# Mutating a minibinder against a Streptacidiphilus polyketide cyclase

The target is a Streptacidiphilus protein of the polyketide cyclase / dehydrase and lipid transport family.

Target sequence: MGVRLSPVTTDFLQSAPLRIVVTQRLGASREALFRELTQDASTWPQWWHEVSRAAYTGPGPYGVGAGRAVSLRGGVRFVESVLVWDEPERFVYRIEETNVPGAHAWMEEWLLTPGQGEGTTLRFTMAIEGHAALELPLQAVRPMVMRSIRRAMRRLEARAQQAG

Starting binder: DLEDFLKKNSKDDNKEFYNDMKDFFDDNEGDIKDFVDDVKDDDDDDAKDDVLRFIAPLRAFEDKLRELIQ

A model of the two together, with the target as the first chain:
């Protein structure tokens, strides 16, 4: 059963009590990475293994205000709204609804800044507020989540290089 | 640690959180089983270890939560 979350604004990315941040240097351009992140949500399971399904919920063209439906292996589901679409540097979506127990607010950010040469420094932020005890299971799975995101970033890099 | 976090919220909020966790596991039992089964067939030992290590703490957490709420 899904629960509607608080419609927080982007300053939540800084103020959230629970934050997971992963940063990697990738050998692909910001433009190519941004296209792979945003152009076709249905590709997400191909580079992020824990994602079982992802799709925009309406017709394109996509940008701020676009809705997304995302399912993870294991049964977690999200309904999302795109809040920021600053190509090629920043993609932000807010979770509007989820079945994650205890969640009250949730937002994720992909930030793409220049790296060495033509490369990119990619930073992913997952920002969450919820029931205070939710912090304990998140702490337990934090290393797994961070490894999953790092693996996903390397696969995204490969896709961006091939699409080039 | 859990007992301290539970004191930060009302008893009604804690009971609701537990019931939502129980409902999540009941509602998604099949999807969770499928996920675990898929990982067991994975050649990536690190990914397998991550998922199996996640289940044990989650079970312990749910059991502890049930004990503290009653």
């Amino acid at each position: 059963m899904g629960v509607r979350l608080s419609p927080v604004t982007t300053d939540f990315l800084q103020s959230a009590p629970l934050r997971i941040v992963v940063t990697q240097r990738l050998g692909a351009s910001r433009e190519a990475l941004f296209r792979e992140l945003t152009q076709d949500a249905s590709t997400w399971p191909q580079w992020w293994h824990e994602v079982s399904r992802a799709a925009y919920t309406g017709p394109g063209p996509y940008g701020v205000g676009a809705g997304r439906a995302v399912s993870l292996r294991g049964g977690v589901r999200f309904v999302e709204s795109v809040l920021v679409w600053d190509e090629p540097e920043r993609f932000v979506y807010r979770i509007e609804e989820t079945n994650v127990p205890g969640a009250h607010a949730w937002m994720e950010e992909w930030l793409l800044t220049p790296g060495q040469g033509e490369g990119t420094t990619l930073r992913f932020t997952m920002a969450i507020e919820g029931h205070a005890a939710l912090e304990l299971p998140l702490q337990a799975v934090r290393p797994m989540v961070m490894r999953s995101i790092r693996r996903a970033m390397r696969r995204l890099e490969a896709r961006a290089q091939q699409a080039g | 640690d859990l007992e301290d976090f539970l004191k930060k919220n009302s008893k009604d909020d804690n009971k609701e959180f537990y019931n939502d966790m129980k409902d999540f596991f009941d509602d998604n039992e099949g999807d969770i089983k499928d996920f675990v089964d898929d990982v067991k067939d994975d050649d990536d030992d690190d990914a397998k270890d991550d998922v199996l290590r996640f289940i044990a703490p989650l079970r312990a957490f749910e059991d502890k939560l049930r004990e503290l709420i009653q």

All structures and binding changes here come from computer predictions, with nothing measured in the lab.

## Round 1

The binder's second helix takes three mutations: aspartate 20 to leucine, aspartate 31 to leucine and phenylalanine 35 to methionine. The combination seems to hurt predicted binding badly, so the starting design stays the baseline.

In that design, Asp20 rests against the target's Pro101, while Asp31 and Phe35 cover the target loop at Gly74, with Phe35 also reaching Arg73. The variant cannot be placed reliably, which leaves no new contacts to compare. Losing two surface charges and an aromatic ring could all matter.

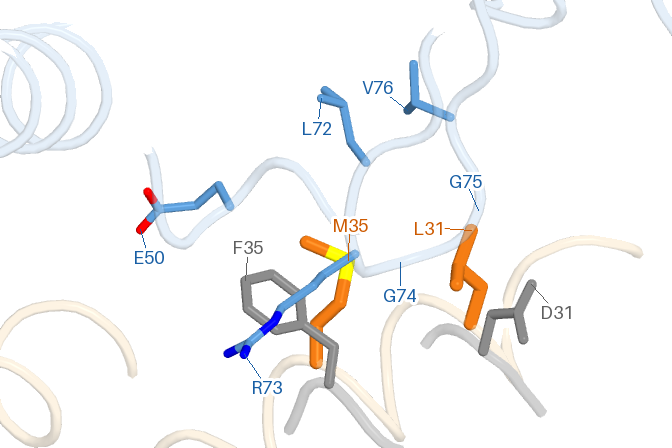
Phenylalanine 35 to methionine and aspartate 31 to leucine near the target's Arg73 and Gly74, with the variant laid onto the earlier pose (old side chains gray, new ones orange, target residues blue). Throughout, dashed lines are the polar contacts of just the one model drawn; only those that persist from model to model count as bonds in the text.

## Round 2

Next come phenylalanine 17 to tyrosine, phenylalanine 24 to tryptophan and aspartate 31 to glycine, all in the second helix. In simulations of the complex, this variant binds far less favorably than the baseline and is dropped.

Phe17 normally sits among the target's Pro101, Gly102, His131, Ala133 and Leu134, and Phe24 lies across its Gly75, Val76, Asn99 and Pro101. The variant's binding position is too uncertain to read. Larger rings might crowd these sites, and glycine tends to destabilize helices, but the causes cannot be separated.

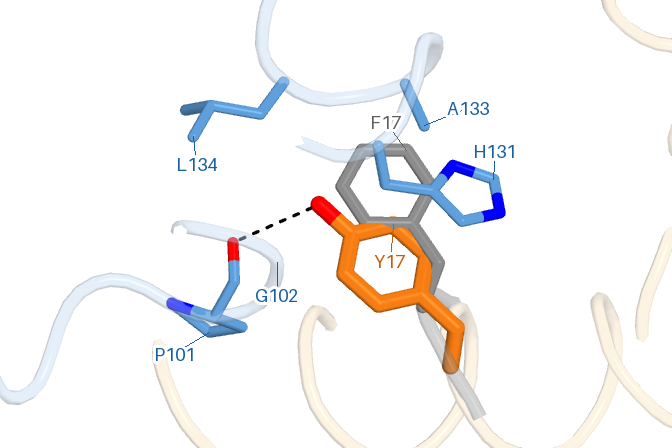
Phenylalanine 17 to tyrosine among the target's Pro101, Gly102, His131, Ala133 and Leu134.

## Round 3

This round pairs lysine 8 to tyrosine, in the first helix, with aspartate 31 to leucine. Judged against the baseline, the predicted hold on the target is much looser, and neither is kept.

Lys8 originally touches the target's Ala132, and Asp31 its Gly74. Again no dependable arrangement emerges. Leu31 is shared with round 1, so a greasy side chain may be unwelcome there, although it is never tested alone.

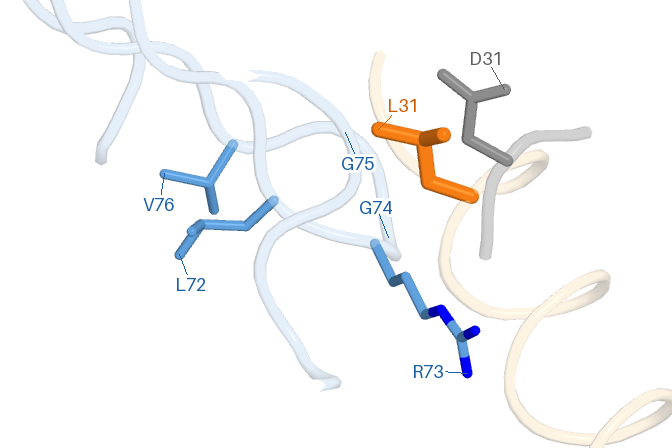
Aspartate 31 to leucine beside the target's Leu72 to Val76, with the variant laid onto the earlier pose.

## Round 4

The mutations are methionine 21 to leucine, in the second helix, and phenylalanine 54 to methionine, in the third. Together they seem to help predicted binding, and this becomes the baseline.

Both keep their partners: Leu21 meets the target's Pro101, and Met54 meets its Val141 and Met144. Elsewhere, the binder's Asp44 gains a salt bridge to the target's Arg155. A flexible methionine may fit that nonpolar helix face better than a rigid ring, but either mutation could be responsible.

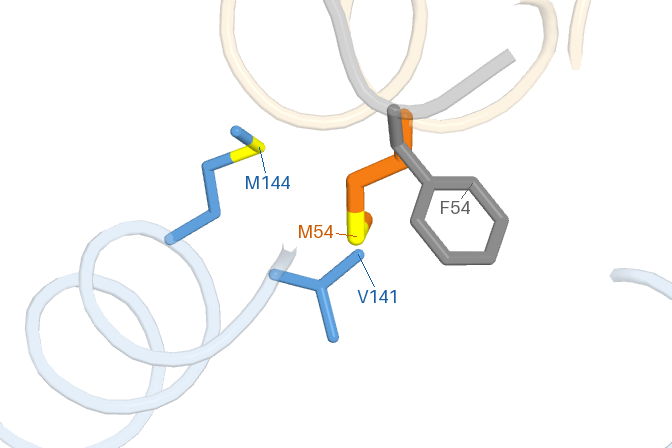
Phenylalanine 54 to methionine next to the target's Val141 and Met144.

## Round 5

Here the first helix gets phenylalanine 5 to isoleucine and leucine 6 to phenylalanine, and the second gets isoleucine 32 to valine. The modelled variant binds less favorably than the baseline and is set aside.

Ile5 keeps the target's Ala132, Ala133 and Leu136 but loses Glu135. Phe6 settles against His131 and Ala133, which leucine only grazed, while the shorter Val32 nearly loses Gly74. Farther away, the binder's Asp46 picks up the target's Arg147, but polar links break between binder Asp42 and target His49, Asp44 and Arg155, and Asp50 and Arg151. Those losses may outweigh the gains.

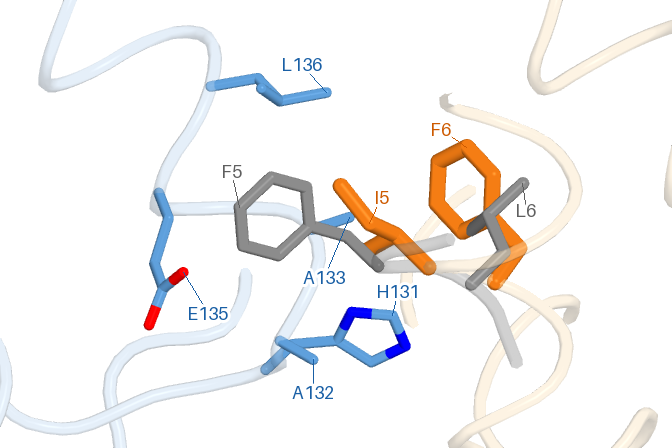
Phenylalanine 5 to isoleucine and leucine 6 to phenylalanine by the target's His131, Ala132, Ala133, Glu135 and Leu136.

## Round 6

This variant combines leucine 2 to valine, near the binder's N-terminus, with phenylalanine 35 to leucine. Its predicted grip is far looser than the baseline's, so it goes no further.

The contacts don't explain this: Val2 still meets the target's Leu136, and Leu35 still meets Arg73 and Gly74. Both side chains shrink, so they may simply cover less surface. Glycine leaves its backbone exposed, which could suit a flat ring at binder position 35.

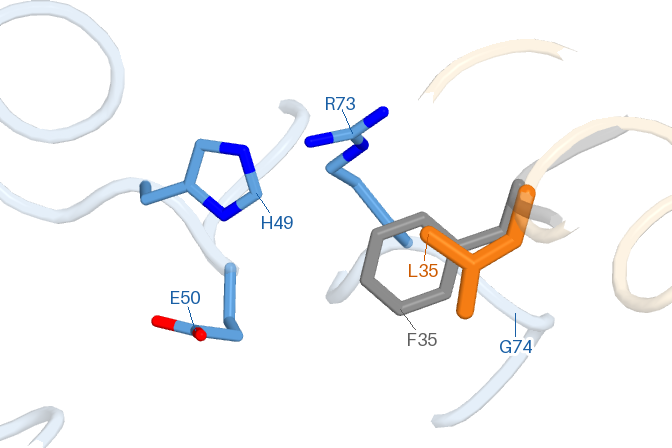
Phenylalanine 35 to leucine near the target's His49, Glu50, Arg73 and Gly74.

## Round 7

The only mutation is phenylalanine 61 to histidine, in the third helix. It seems to hurt predicted binding a great deal and is not kept.

Phe61 lies against the target's Ala133, Leu136 and Pro137. The smaller, more polar histidine loses Leu136. The binder's first helix also slips, with Leu2 leaving the target's Leu136, Phe5 leaving Glu135 and Lys8 leaving Ala132. With these particular neighbors, Phe61 may help hold that helix in place.

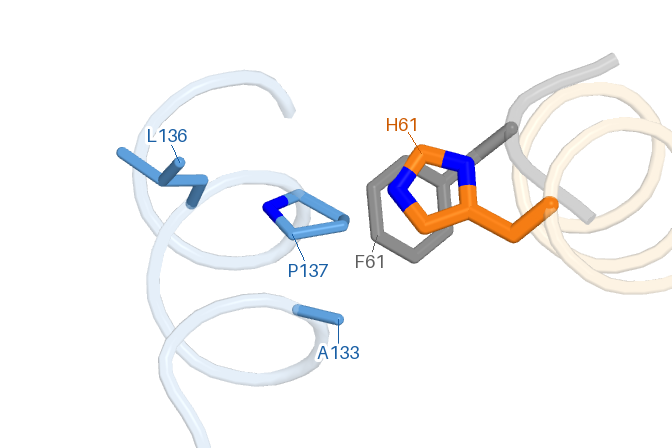
Phenylalanine 61 to histidine beside the target's Ala133, Leu136 and Pro137.

## Round 8

Two charges are removed, by aspartate 20 to asparagine and arginine 53 to glutamine. In simulations, the variant binds about as favorably as the baseline, which stays unchanged.

Asn20 touches the target's Pro101 just as aspartate does. In the third helix, Gln53 gives up the contact arginine makes with the target's Met144. Unless the effects cancel, neither the charge at 20 nor that contact contributes much.

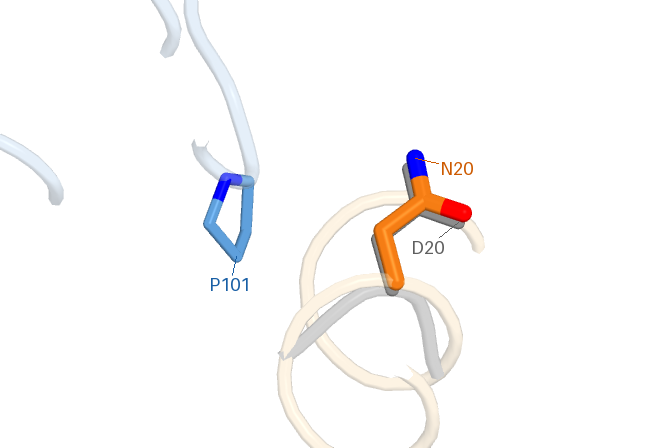
Aspartate 20 to asparagine next to the target's Pro101.

## Round 9

Phenylalanine 17 to glutamate is tried alone. Against the baseline, the predicted hold is far looser, and Phe17 stays.

The ring fills a largely nonpolar site between the target's Pro101 and Leu134. With glutamate, the prediction cannot settle on a complex. The likely cost is losing a broad aromatic surface while pushing a charge into a spot with no obvious countercharge.

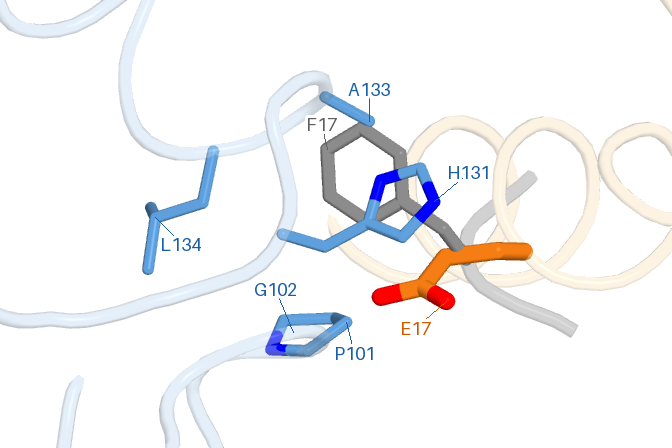
Phenylalanine 17 to glutamate among the target's Pro101, Gly102, His131, Ala133 and Leu134.

## Round 10

The second helix receives aspartate 31 to serine and phenylalanine 35 to tryptophan. The pair seems to help predicted binding and enters the baseline.

Ser31 keeps the target's Gly74 but gives up aspartate's contact with Gly75 and salt bridge to Arg77. Trp35 covers Arg73 and Gly74 as phenylalanine does. The links from binder Asp42 to target His49 and from Asp44 to Arg155 also disappear, so neither looks essential. A broader ring may cover the loop better, consistent with the poor showing of variants carrying Met35 or Leu35, but serine could share the credit.

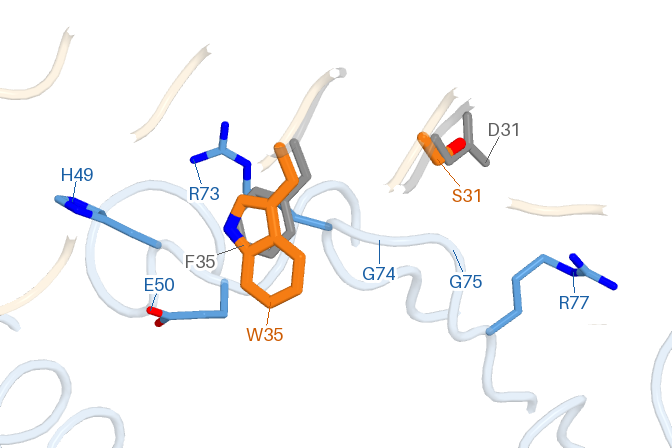
Phenylalanine 35 to tryptophan and aspartate 31 to serine by the target's Arg73, Gly74, Gly75 and Arg77.

## Round 11

The third helix gets leucine 58 to glutamate. The modelled variant binds far less favorably than the baseline and is discarded.

Leu58 rests on the target's Pro137 and Val141, and its replacement leaves no trustworthy complex. These nonpolar residues offer a carboxylate nothing in exchange for the water it would shed. The binder's own core might suffer too.

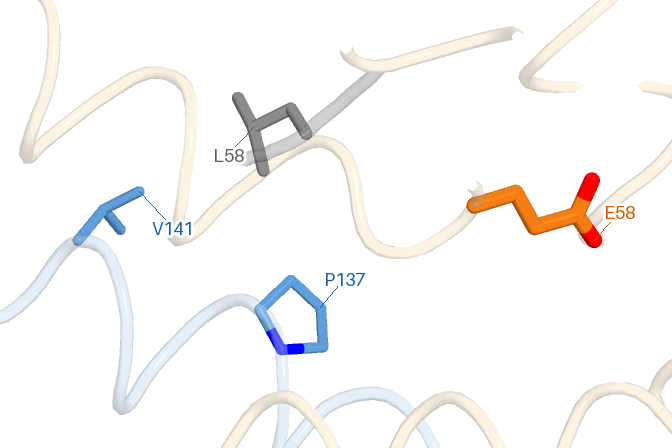
Leucine 58 to glutamate near the target's Pro137 and Val141, with the variant laid onto the earlier pose.

## Round 12

One position earlier, the mutation is proline 57 to valine. The predicted hold is firmer than the baseline's, so Val57 is carried forward.

Proline only brushes the target's Ala140, whereas valine sits against Val141, which the binder's Leu58 now leaves. The binder's Trp35 gains contacts with the target's His49 and Glu50, including a hydrogen bond to His49, while Asn9 loses its hydrogen bond to the target's Ala132 backbone. Valine plausibly helps by adding nonpolar contact and restoring the backbone NH that proline lacks, steadying the helix.

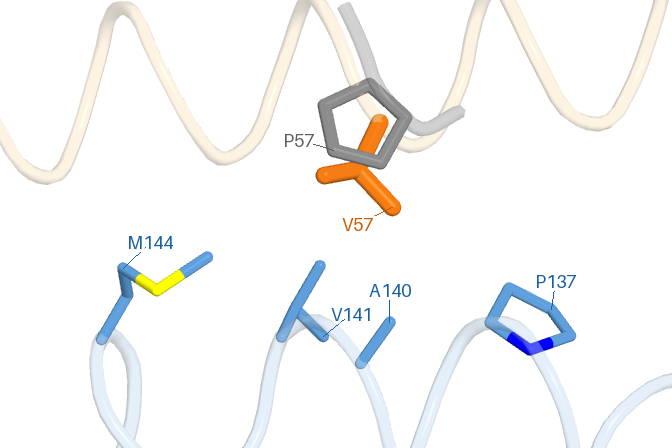
Proline 57 to valine facing the target's Pro137, Ala140, Val141 and Met144.

## Round 13

Leucine 21 to phenylalanine comes with aspartate 46 to glutamate. Together they seem to do little to predicted binding, and neither is adopted.

Phe21 still meets the target's Pro101. In the third helix, Asp46 merely touches the target's Arg151, while the longer Glu46 forms a salt bridge with it and reaches Arg147. Binder Asp38, Ala47 and Leu58 gain contacts with target Arg73, Arg151 and Val141 respectively, but Trp35 loses His49 and Glu50. The trade may simply balance, and exposed salt bridges are often worth little.

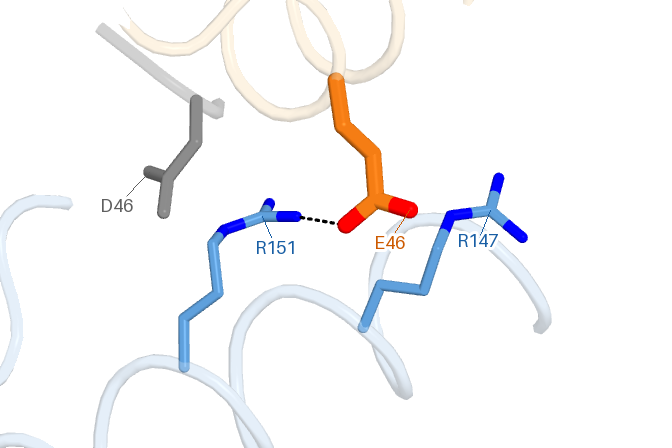
Aspartate 46 to glutamate by the target's Arg147 and Arg151, with the old binder laid onto the new pose.

## Round 14

The mutations are leucine 6 to threonine and phenylalanine 17 to arginine. In simulations, this variant binds much less favorably than the baseline and is dropped.

Thr6 loses leucine's faint contact with the target's His131 and Ala133. Arg17 keeps those residues but misses Pro101, Gly102 and Leu134. The binder also loses Leu2's contact with target Leu136, Asp20's with Pro101 and Trp35's hydrogen bond to His49, though Asp38 and Ala47 reach Arg73 and Arg151. Read with round 9, this suggests that position 17 suits neither charge, although Thr6 may contribute.

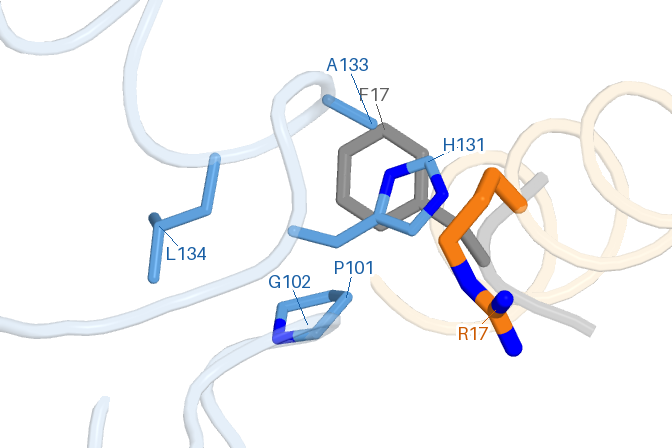
Phenylalanine 17 to arginine among the target's Pro101, Gly102, His131, Ala133 and Leu134.

## Round 15

Each helix takes one mutation: phenylalanine 5 to leucine, phenylalanine 17 to tyrosine and phenylalanine 61 to histidine. The predicted hold is firmer than the baseline's, and all three are kept.

Leu5 adds the target's Ala133 to Ala132 and Leu136, and Tyr17 preserves all of phenylalanine's contacts. The binder's Asn9 regains its hydrogen bond to the target's Ala132 backbone, and Val57 extends to Pro137 and Ala140, while Trp35 leaves His49 and Glu50.

His61 meets the target's Ala133 and Pro137. Unlike in round 7, Phe61 already lacks the Leu136 contact in this baseline, so histidine may have less to lose. Tyr17's showing also hints that round 2 suffered from its other mutations. No single mutation can be credited.

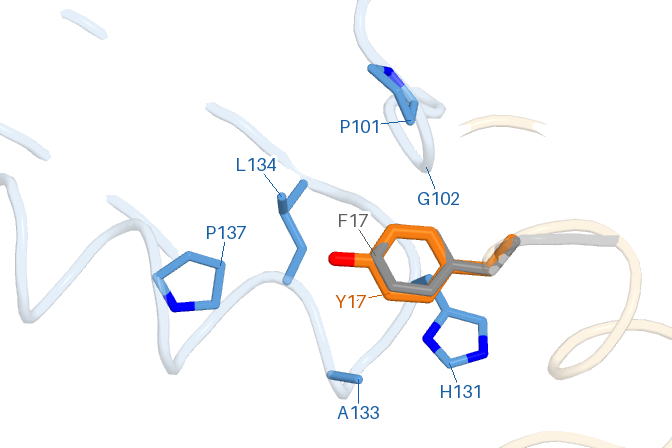
Phenylalanine 17 to tyrosine with the target's Pro101, Gly102, His131, Ala133, Leu134 and Pro137.

## Round 16

The mutation is lysine 48 to histidine, in the third helix. It seems to do essentially nothing to predicted binding, so the baseline stands. Neither side chain makes lasting contact with the target, which probably explains the indifference.

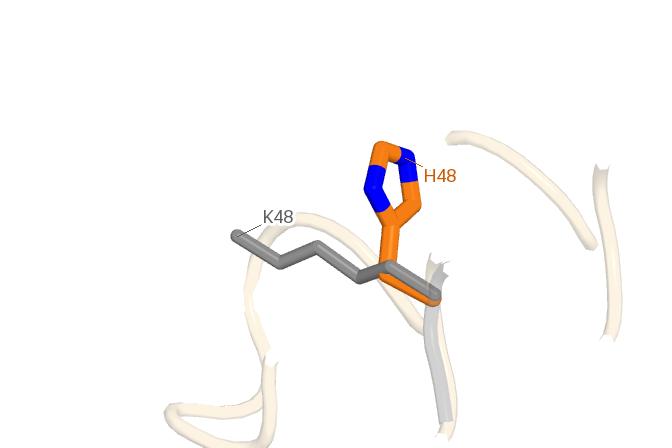
Lysine 48 to histidine, with no target residue close enough to draw.

## The resulting design

The best design is the round 15 variant, which accumulates the mutations from rounds 4, 10, 12 and 15. It is predicted to bind far better than the start, with a confidently modelled interface.

Final binder: DLEDLLKKNSKDDNKEYYNDLKDFFDDNEGSIKDWVDDVKDDDDDDAKDDVLRMIAVLRAHEDKLRELIQ

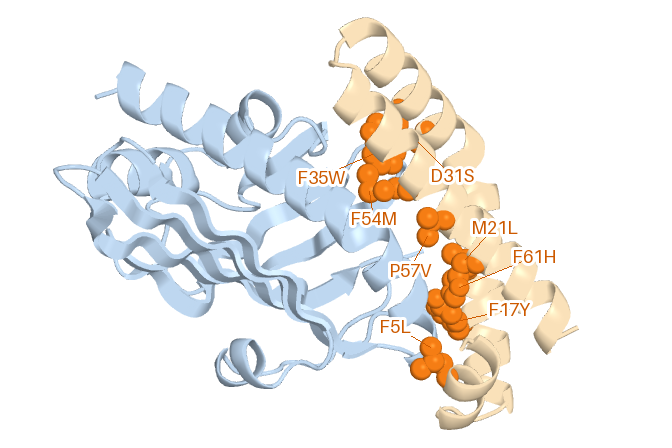
The whole final complex, with the target pale blue, the binder pale orange and side chains that differ from the start as orange spheres.

## What the predictions favor against this target

The predictions favor aromatic rings along the binder's second helix: phenylalanine or tyrosine at 17 between the target's Pro101 and Leu134, phenylalanine retained at 24 by Val76 and Asn99, and tryptophan at 35 over Arg73 and Gly74. Binder position 21 accepts several nonpolar residues, while 31 fares best in designs with serine or aspartate.

Along the target helix from Ala132 to Met144, they favor mostly nonpolar partners: Leu2, Leu5, Met54, Val57 and the neighboring Leu58. His61 is tolerated only in some surroundings. At the edges, the final design has hydrogen bonds from Asn9 and Asn14 to the target's Ala132 and His131, and salt bridges from Asp50 to Arg147 and Arg151, though none is tested directly.

Avoid charges at binder positions 17 and 58, and proline at 57. Leucine or glycine at 31 and nonaromatic residues at 35 also look unfavorable, with the caveat that they only appear alongside other mutations.